Designing a helical minibinder against a Lacimicrobium YqcC-like protein

This site posed the problem of covering an oily patch while also accommodating the polar groups around it. On the target, a YqcC-like domain-containing protein from Lacimicrobium, aromatic, methionine and proline side chains lay beside charged residues and loops with exposed backbone. A binder had to fit the nonpolar surface without crowding it or leaving buried polar atoms unpaired.

Target sequence: MSAVSSKHKQTLRLLGRLRLSLEQQALWQSVPPSSAELASEQPFCCDTLMFEQWLQFVFIPKMEALCQHQLPLPGHMSLLPMAEQAWPEHVRGSELMQTLHAFDQLYRQEP

Starting binder: DLEREIERAYRRLERLARRSGSRRMRRKARLGAAYSSLAADFMTPAQMRSQIAILEEWIAELEREEQ

Modelled complex:
């Protein structure tokens, strides 16, 4: 076992937690959006997709591919403000929100 | 380039929100920063142009409130 964990390995673990927590909240769906919905010209397909759909069908697949192919990961990113905008307060404190917080900590910009 | 335009816009929004003291405007600035963090990896050029337009509308709103 490697004593050095790569950001790719840590990201894959968080993506697994993200999927499970989306399933626990009944936010994971079996039917994908249409190709027209995914071709939206709005940021994050915000006119055609819910935030959880964007996570399931855009974010997770892209991040998994980057990890599986050892490609460069984003330098920093922040998901938590988008989740706070998209989901009601009863989701706060959930495993889902904790997972997104862990993502933001892993990808925070360090001086 | 579009990524630089997004970054300039959110930094201006962040400065204006900080001066405003408004909770609503600080929330917008946090959203703008989050969107900007994802632009290079998750937005097409068309989506980036739409994002810039959104940020510029928020900036104009804040600048109007200061006057």
């Amino acid at each position: 076992m490697s004593a050095v964990s790569s950001k790719h390995k840590q990201t894959l673990r968080l993506l697994g937690r993200l999927r499970l927590s989306l399933e626990q909240q009944a936010l994971w769906q079996s039917v994908p959006p249409s190709s027209a919905e995914l071709a939206s010209e709005q940021p994050f397909c915000c006119d055609t997709l819910m935030f959880e759909q964007w996570l399931q069908f855009v974010f997770i697949p892209k991040m998994e591919a980057l990890c599986q192919h050892q490609l460069p990961l984003p330098g920093h990113m922040s998901l938590l403000p988008m989740a706070e905008q998209a989901w009601p307060e009863h989701v706060r404190g959930s495993e889902l929100m904790q997972t997104l917080h862990a993502f933001d900590q892993l990808y925070r910009q360090e001086p | 380039d579009l990524e630089r335009e997004i970054e300039r816009a959110y930094r201006r929004l962040e400065r204006l929100a900080r001066r405003s003291g408004s909770r609503r405007m600080r929330r917008k600035a946090r959203l703008g920063a989050a969107y900007s963090s994802l632009a290079a990896d998750f937005m097409t050029p068309a989506q980036m142009r739409s994002q810039i337009a959104i940020l510029e509308e928020w900036i104009a709103e804040l600048e109007r409130e200061e006057q």

The starting binder used its second and third helices and the loop between them. Helix 2 ran from target P81, M82 and E84, past the H76–L79 stretch, to a hydrophobic group formed by target W54, F59 and M63. The connecting loop and helix 3 met the target's S40–F44 loop.

All structures and changes in binding described here came from computation, and none was measured in an experiment. Each candidate was made from, and compared with, the best design up to that point, called the parent. Mutations always refer to the binder.

Candidate 1. Y35F/Q51M/I54T left predicted binding about the same. On binder helix 2, F35 lay against target F44 and M82 as the tyrosine had. On helix 3, M51 took over the glutamine's contact with target P43, while the smaller T54 lost steady contact with that proline. Binder S50 also exchanged its hydrogen bond to the target E41 backbone for one to target Q42. These changes may have been individually minor or may have offset one another. The starting design remained the parent.

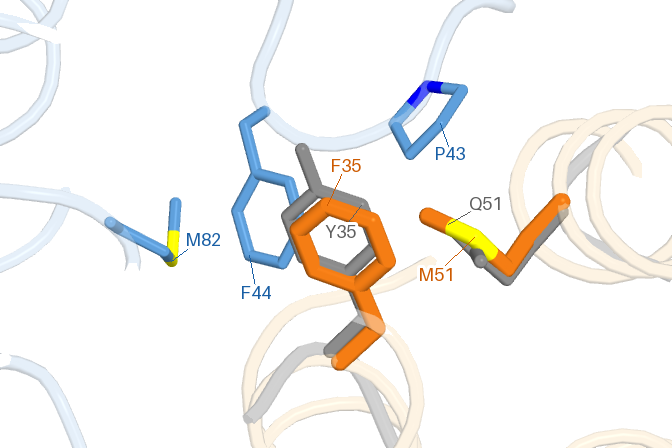
Y35F and Q51M near target P43, F44 and M82, with old side chains in gray, new ones in orange and target residues in blue. Dashes in these pictures mark polar contacts in a single prediction; a bond that most other predictions lack is treated as absent in the text.

Candidate 2. With Q51S, predicted binding was stronger. The glutamine on helix 3 had rested against target P43, whereas the serine only grazed it. The added contacts appeared on helix 2, where binder Y35 now reached target P43 and binder A34 shifted from target S78 to M82. A plausible reading is that removing a long side chain let the binder settle more closely around the proline. Q51S was carried forward.

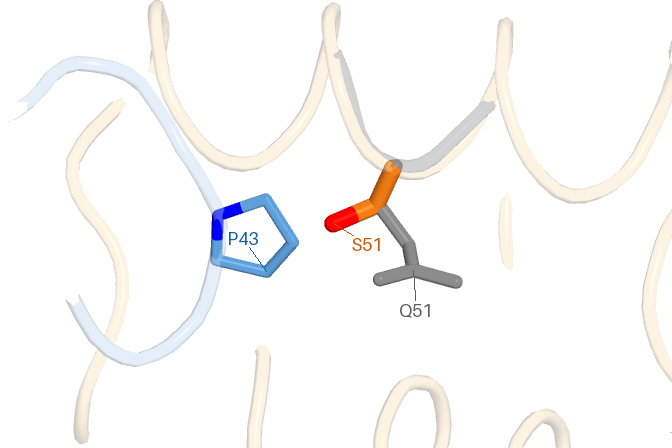
Q51S beside target P43.

Candidate 3. R30K made no appreciable difference to predicted binding. The arginine on helix 2 had lain against target P81 and formed a salt bridge with target E84. Lysine kept the proline contact but, although still positive, did not keep the bridge. This suggested that the ion pair contributed little, as is common where water competes for charged groups. The parent was retained.

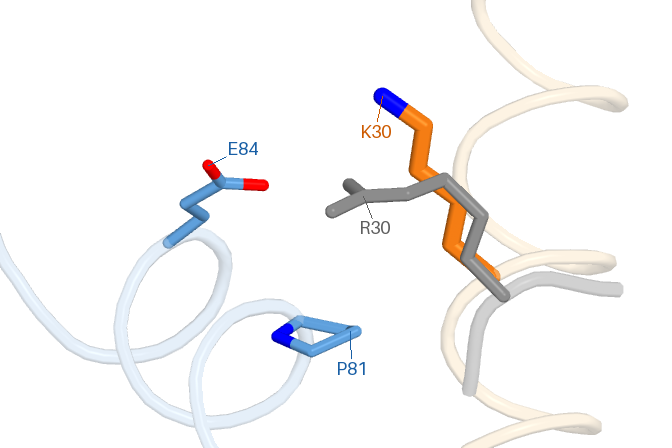
R30K with target P81 and E84.

Candidate 4. Y35F/F42W/Q47M was expected to hurt binding severely. No reliable bound arrangement emerged, so the new contacts could not be read. In the parent, binder Y35 had touched target P43, F44 and M82, and binder F42 had sat among target W54, F59, K62 and M63. Binder Q47 had hydrogen-bonded to the backbone of target S40 and Q42. Tryptophan may have been too large for the phenylalanine's place, and methionine could not reproduce the amide's bonds, but the blame could not be apportioned. The candidate was dropped.

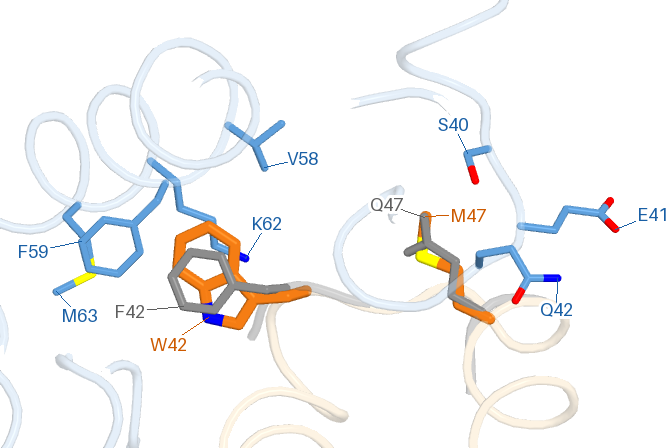
F42W and Q47M, with target V58, F59, K62 and M63 and the S40–Q42 segment.

Candidate 5. Predicted binding held steady with Y35F/D41N/A46E. Binder F35 stayed against target P43 and F44 but lost M82, which binder L38 picked up. N41, near the end of helix 2 and similar in shape to aspartate, preserved both the backbone hydrogen bond to target K62 and the contact with target P74. On helix 3, E46 touched target E41 as the alanine had, with no evident net penalty for the like charges. The interface was largely conserved, and the parent stayed in place.

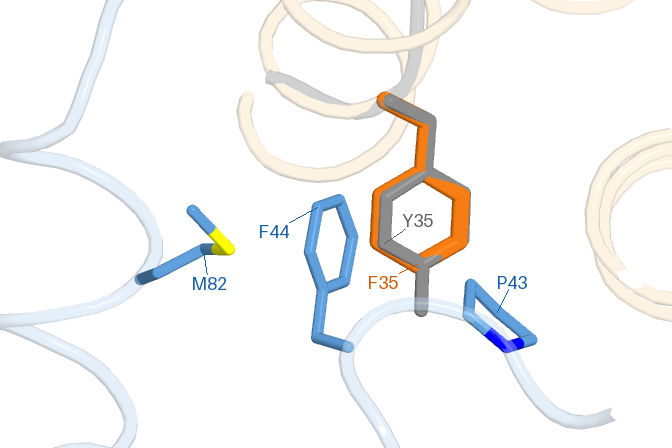
Y35F among target P43, F44 and M82.

Candidate 6. F42D made predicted binding far weaker. The phenylalanine at the end of helix 2 had been surrounded by target W54, F59, M63 and K62, and with aspartate there the complex could not be modelled with confidence. The likely cause was the loss of a large nonpolar ring, together with the cost of stripping water from a carboxylate in oily surroundings. The nearby target lysine apparently did not compensate. This single mutation showed how much the model depended on position 42, and it was rejected.

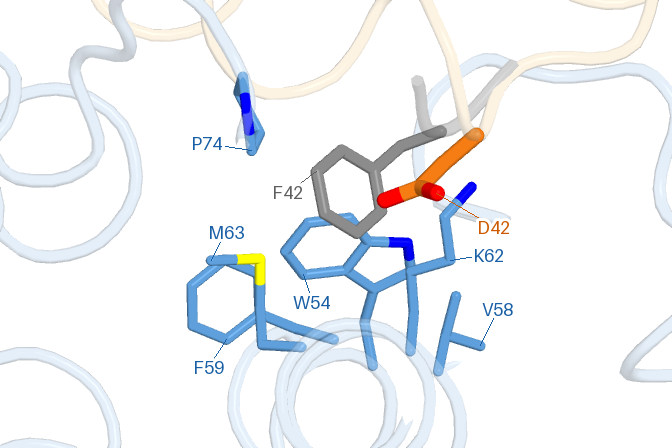
F42D laid onto the parent's pose, with target W54, V58, F59, K62, M63 and P74.

Candidate 7. R30Q was expected neither to help nor to hurt. Like the earlier lysine, glutamine maintained the contact with target P81 and gave up the salt bridge to target E84. Since this residue was also uncharged, the result strengthened the inference that position 30 did not need a positive charge. Arginine stayed in the parent.

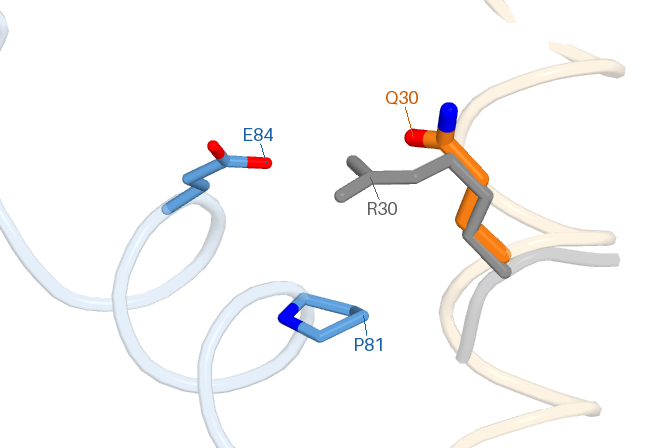
R30Q next to target P81 and E84.

Candidate 8. A34S was expected to help binding. The alanine, in the middle of the helix 2 binding face, had touched target M82. Serine kept that contact and added a hydrogen bond to the backbone of target S78, a residue already bonded by binder S37. A hydroxyl adds very little bulk, so it probably satisfied a backbone group in a confined space without displacing its neighbours. The new parent carried Q51S/A34S.

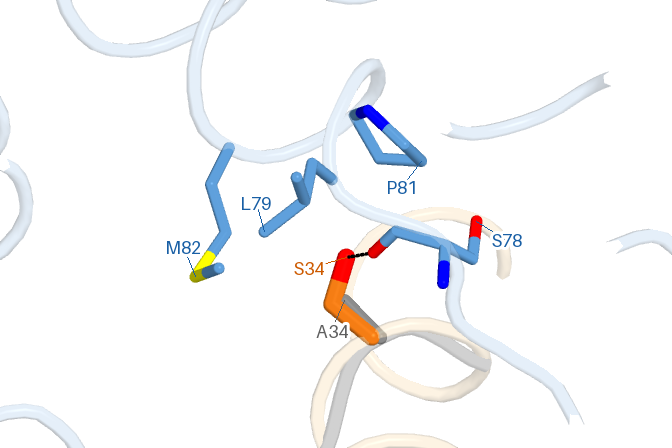
A34S with target S78, L79, P81 and M82.

Candidate 9. Y35F, this time alone, left predicted binding essentially unchanged. Both rings lay against target P43 and F44, which were the tyrosine's partners in the current parent. The ring therefore seemed to supply the useful contact, with little contribution from the hydroxyl. This also made Y35F an unlikely cause of the loss in candidate 4. The mutation was not adopted.

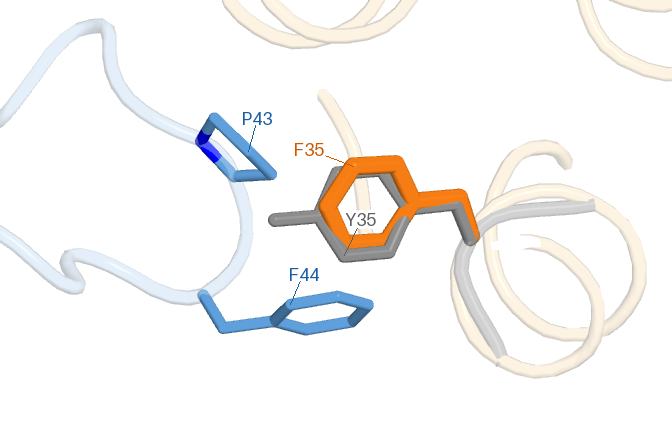
Y35F against target P43 and F44.

Candidate 10. Predicted binding was weaker with D41E. Glutamate still touched target P74, but the hydrogen bond from the binder backbone at this position to target K62 disappeared. The charge was the same, so the extra methylene was the likely cause, perhaps because a longer side chain disturbed the way the helix end sat against the target. The parent kept its aspartate.

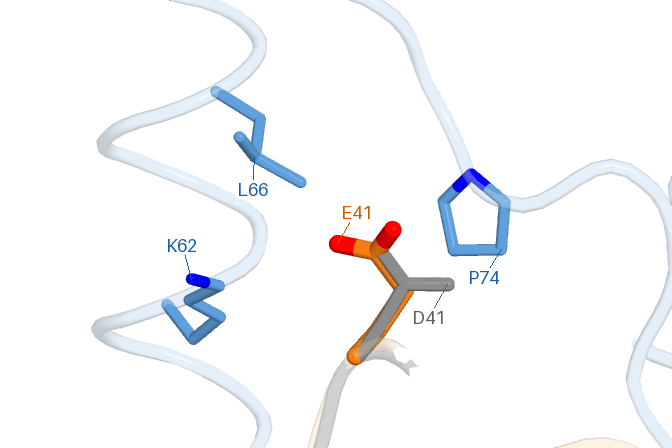
D41E near target K62, L66 and P74.

Candidate 11. S34L brought a large drop in predicted binding. Leucine kept the contact with target M82 and reached target F44, but it could not make the serine's hydrogen bond to the target S78 backbone. The effect spread along helix 2, as binder S37 lost its own bond to that backbone and binder L38 lost target L79. The bulkier residue seemed to prop the helix away from the loop, costing more than the added nonpolar contact returned. Serine was kept.

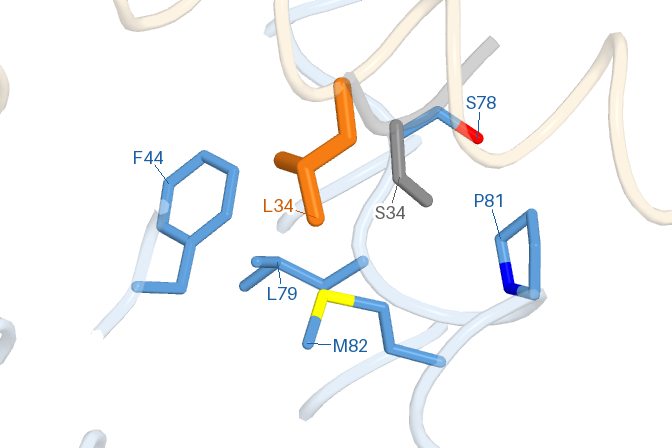
S34L among target F44, S78, L79, P81 and M82.

Candidate 12. For R30V/L31M/S34A, predicted binding was much weaker. Binder V30 still touched target P81 but had no salt bridge to E84. Binder M31 retained target M82 and Q85 while losing the leucine's contact with P81. Binder A34 lacked the hydrogen bond to target S78 and only brushed the surrounding residues. Reversing the earlier serine gain presumably accounted for part of the loss, and the salt bridge had already looked dispensable. Looser coverage of target P81 or valine's poor helix propensity may have added to it, but neither was tested separately. None of these mutations was kept.

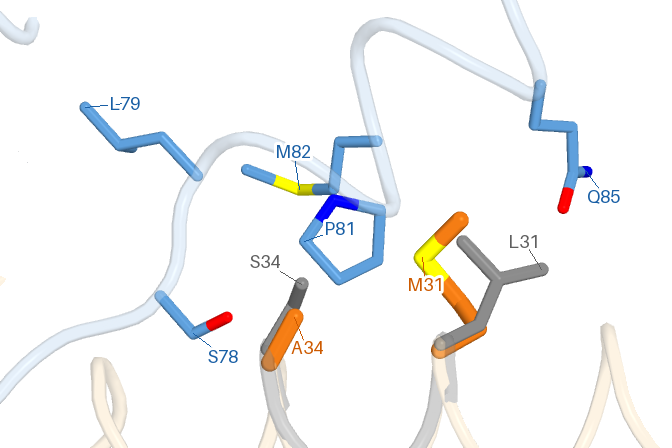
S34A and L31M with target S78, L79, P81, M82 and Q85.

Candidate 13. D41N/Q47R/I54L was expected to hurt binding considerably. Binder N41 stayed on target P74, though this time without the backbone bond to K62, and binder L54 touched target P43 as isoleucine had. On helix 3, R47 hydrogen-bonded to the backbone of target L38 and S40 instead of S40 and Q42. It kept contact with target E41 but lost Q42 and P43. Because D41N had been tolerated in candidate 5, the longer arginine's altered grip on the loop was a reasonable suspect, though not a proven one. The parent was unchanged.

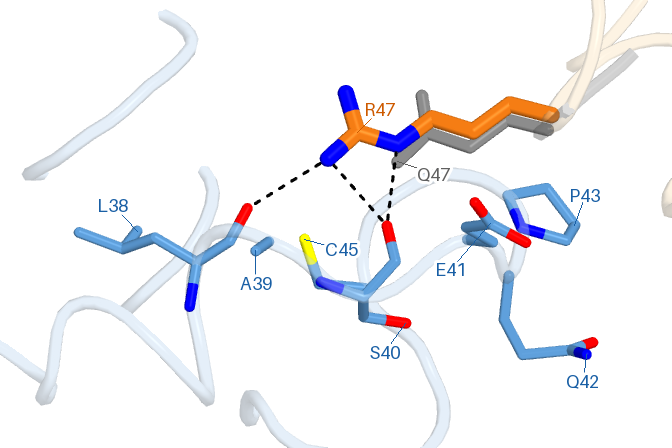
Q47R along target L38–P43, with target C45 also drawn.

Candidate 14. Predicted binding fell sharply with S34W/L38V/D41W. Binder W34 kept a hydrogen bond to the target S78 backbone and spread across target F44, W54 and the M77–M82 region. Binder W41 reached target L66, P72 and L73 in addition to P74, but lost the backbone bond to K62. Between them, V38 held only target M77, where leucine had also touched F44 and L79. Binder S51 gained contact with target P43. The many new contacts did not explain the result, although two large rings flanking a shortened central residue may have fitted poorly. The candidate was discarded.

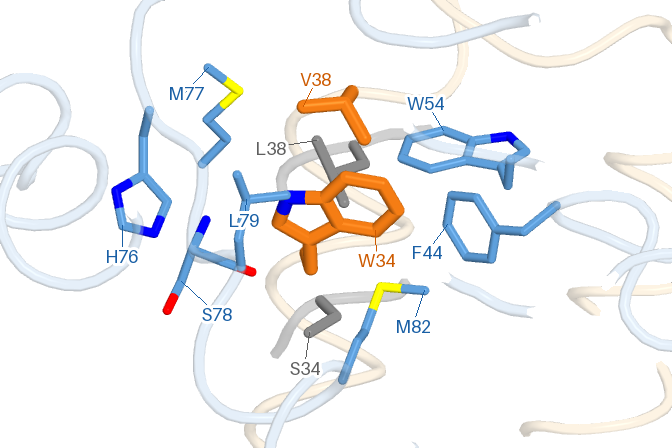
S34W and L38V with target F44, W54, H76–L79 and M82.

Candidate 15. L38P was expected to do serious harm to binding. Proline touched target P74 and M77 but gave up the leucine's contacts with F44 and L79. Binder S37 lost target M77 and its bond to the S78 backbone, and binder D41 lost its backbone bond to target K62. New contacts from binder S34 to target F44 and from binder Y35 to target M82 did not make up for this. Proline lacks the backbone NH that a helix needs, so it probably distorted helix 2 as well as removing a well-placed hydrophobic side chain. Leucine was retained.

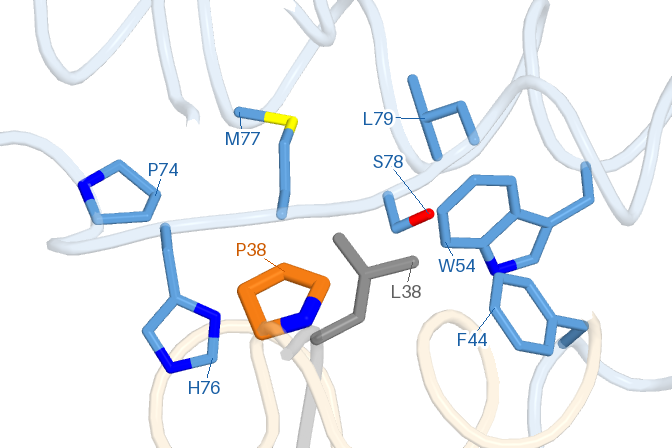
L38P among target F44, W54, P74 and H76–L79.

Candidate 16. Q47T gave weaker predicted binding. Threonine still touched target E41 and P43, but the glutamine's hydrogen bonds to the backbone of target S40 and Q42 were gone. Binder L38 also lost target L79 and binder M43 lost target F44, while binder S34 gained F44. Threonine was presumably too short to reach the loop backbone. Along with the methionine and arginine candidates, this pointed to a need for both glutamine's length and its amide. The parent stood.

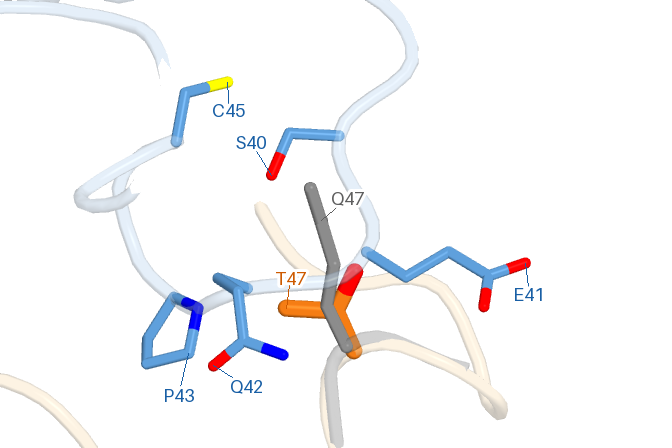
Q47T beside target S40–P43 and C45.

Candidate 17. M25H/A33E/D41T strengthened predicted binding. All three positions lay on helix 2, and position 25 had no steady target contact before or after. Binder A33 had only skimmed target S78, whereas E33 lay against both S78 and H76 and hydrogen-bonded to the histidine. Binder T41 lost the backbone bond to target K62 but rested against that lysine and P74. The new bond to target H76 was a plausible source of the gain, though no mutation was tested alone. The bond to K62 was evidently not indispensable, so the earlier glutamate may have suffered more from its length. All three mutations passed to the new parent.

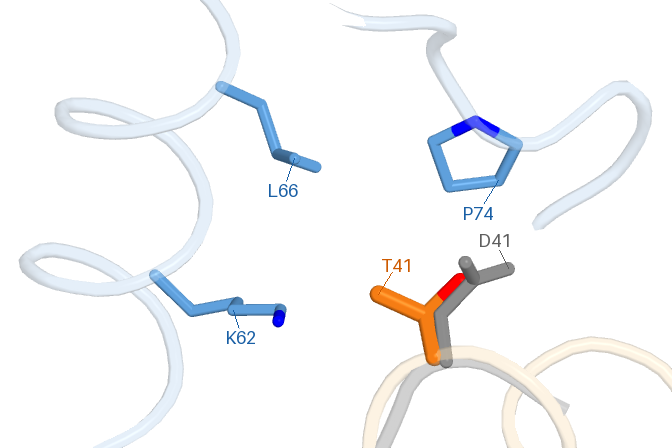
D41T with target K62, L66 and P74.

Candidate 18. R11A had no clear effect on predicted binding. The position lay on helix 1, away from the main binding face, and neither arginine nor alanine made steady contact with the target. With no interface contact gained or lost, the neutral result was unsurprising. The mutation was not carried forward.

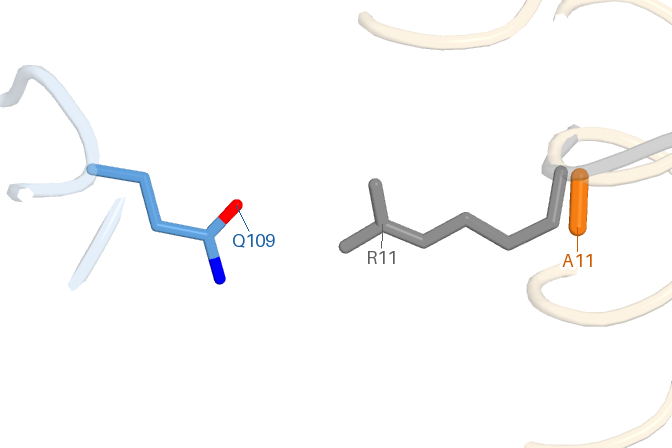
R11A with target Q109.

The best design overall was candidate 17, which differed from the start by M25H/A33E/A34S/D41T/Q51S. Its predicted binding was far stronger than that of the starting binder, and its interface was modelled with confidence.

Final binder: DLEREIERAYRRLERLARRSGSRRHRRKARLGESYSSLAATFMTPAQMRSSIAILEEWIAELEREEQ

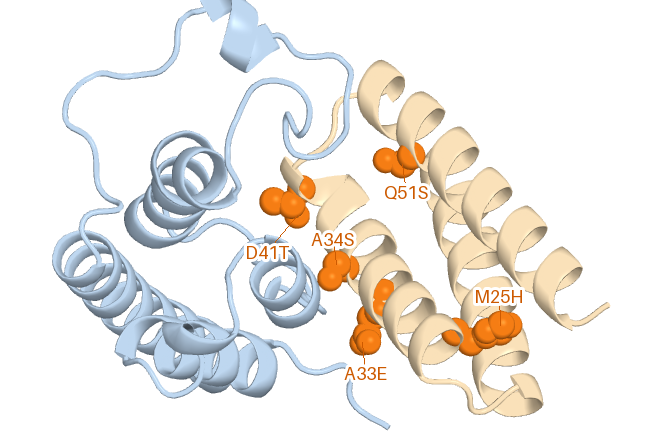
The whole final complex, with the target in pale blue, the binder in pale orange and the side chains that differ from the start as orange spheres.

Taken together, the predictions favored a hydrophobic core on helix 2 supported by hydrogen bonds to the target's loop backbone. The core consisted of binder F42 among target W54, F59 and M63, and binder L38 against target F44, M77 and L79. Either tyrosine or phenylalanine served at position 35, over target P43 and F44, and binder L31 covered target P81 and M82. The polar anchors were small serines at 34 and 37, bonded to the target S78 backbone, and glutamine at 47, bonded to the backbone of target S40 and Q42.

Around these, the predictions favored serine over glutamine at 51 and a compact polar residue at 41. Glutamate at 33, reaching target H76, was favored only as part of a combined change. Position 30 accepted lysine or glutamine without the salt bridge. The changes to avoid were aspartate at 42, bulk at 34, proline at 38, glutamate at 41 and replacement of Q47. In these models, side chains sized to their places fared better than larger ones that simply touched more of the target.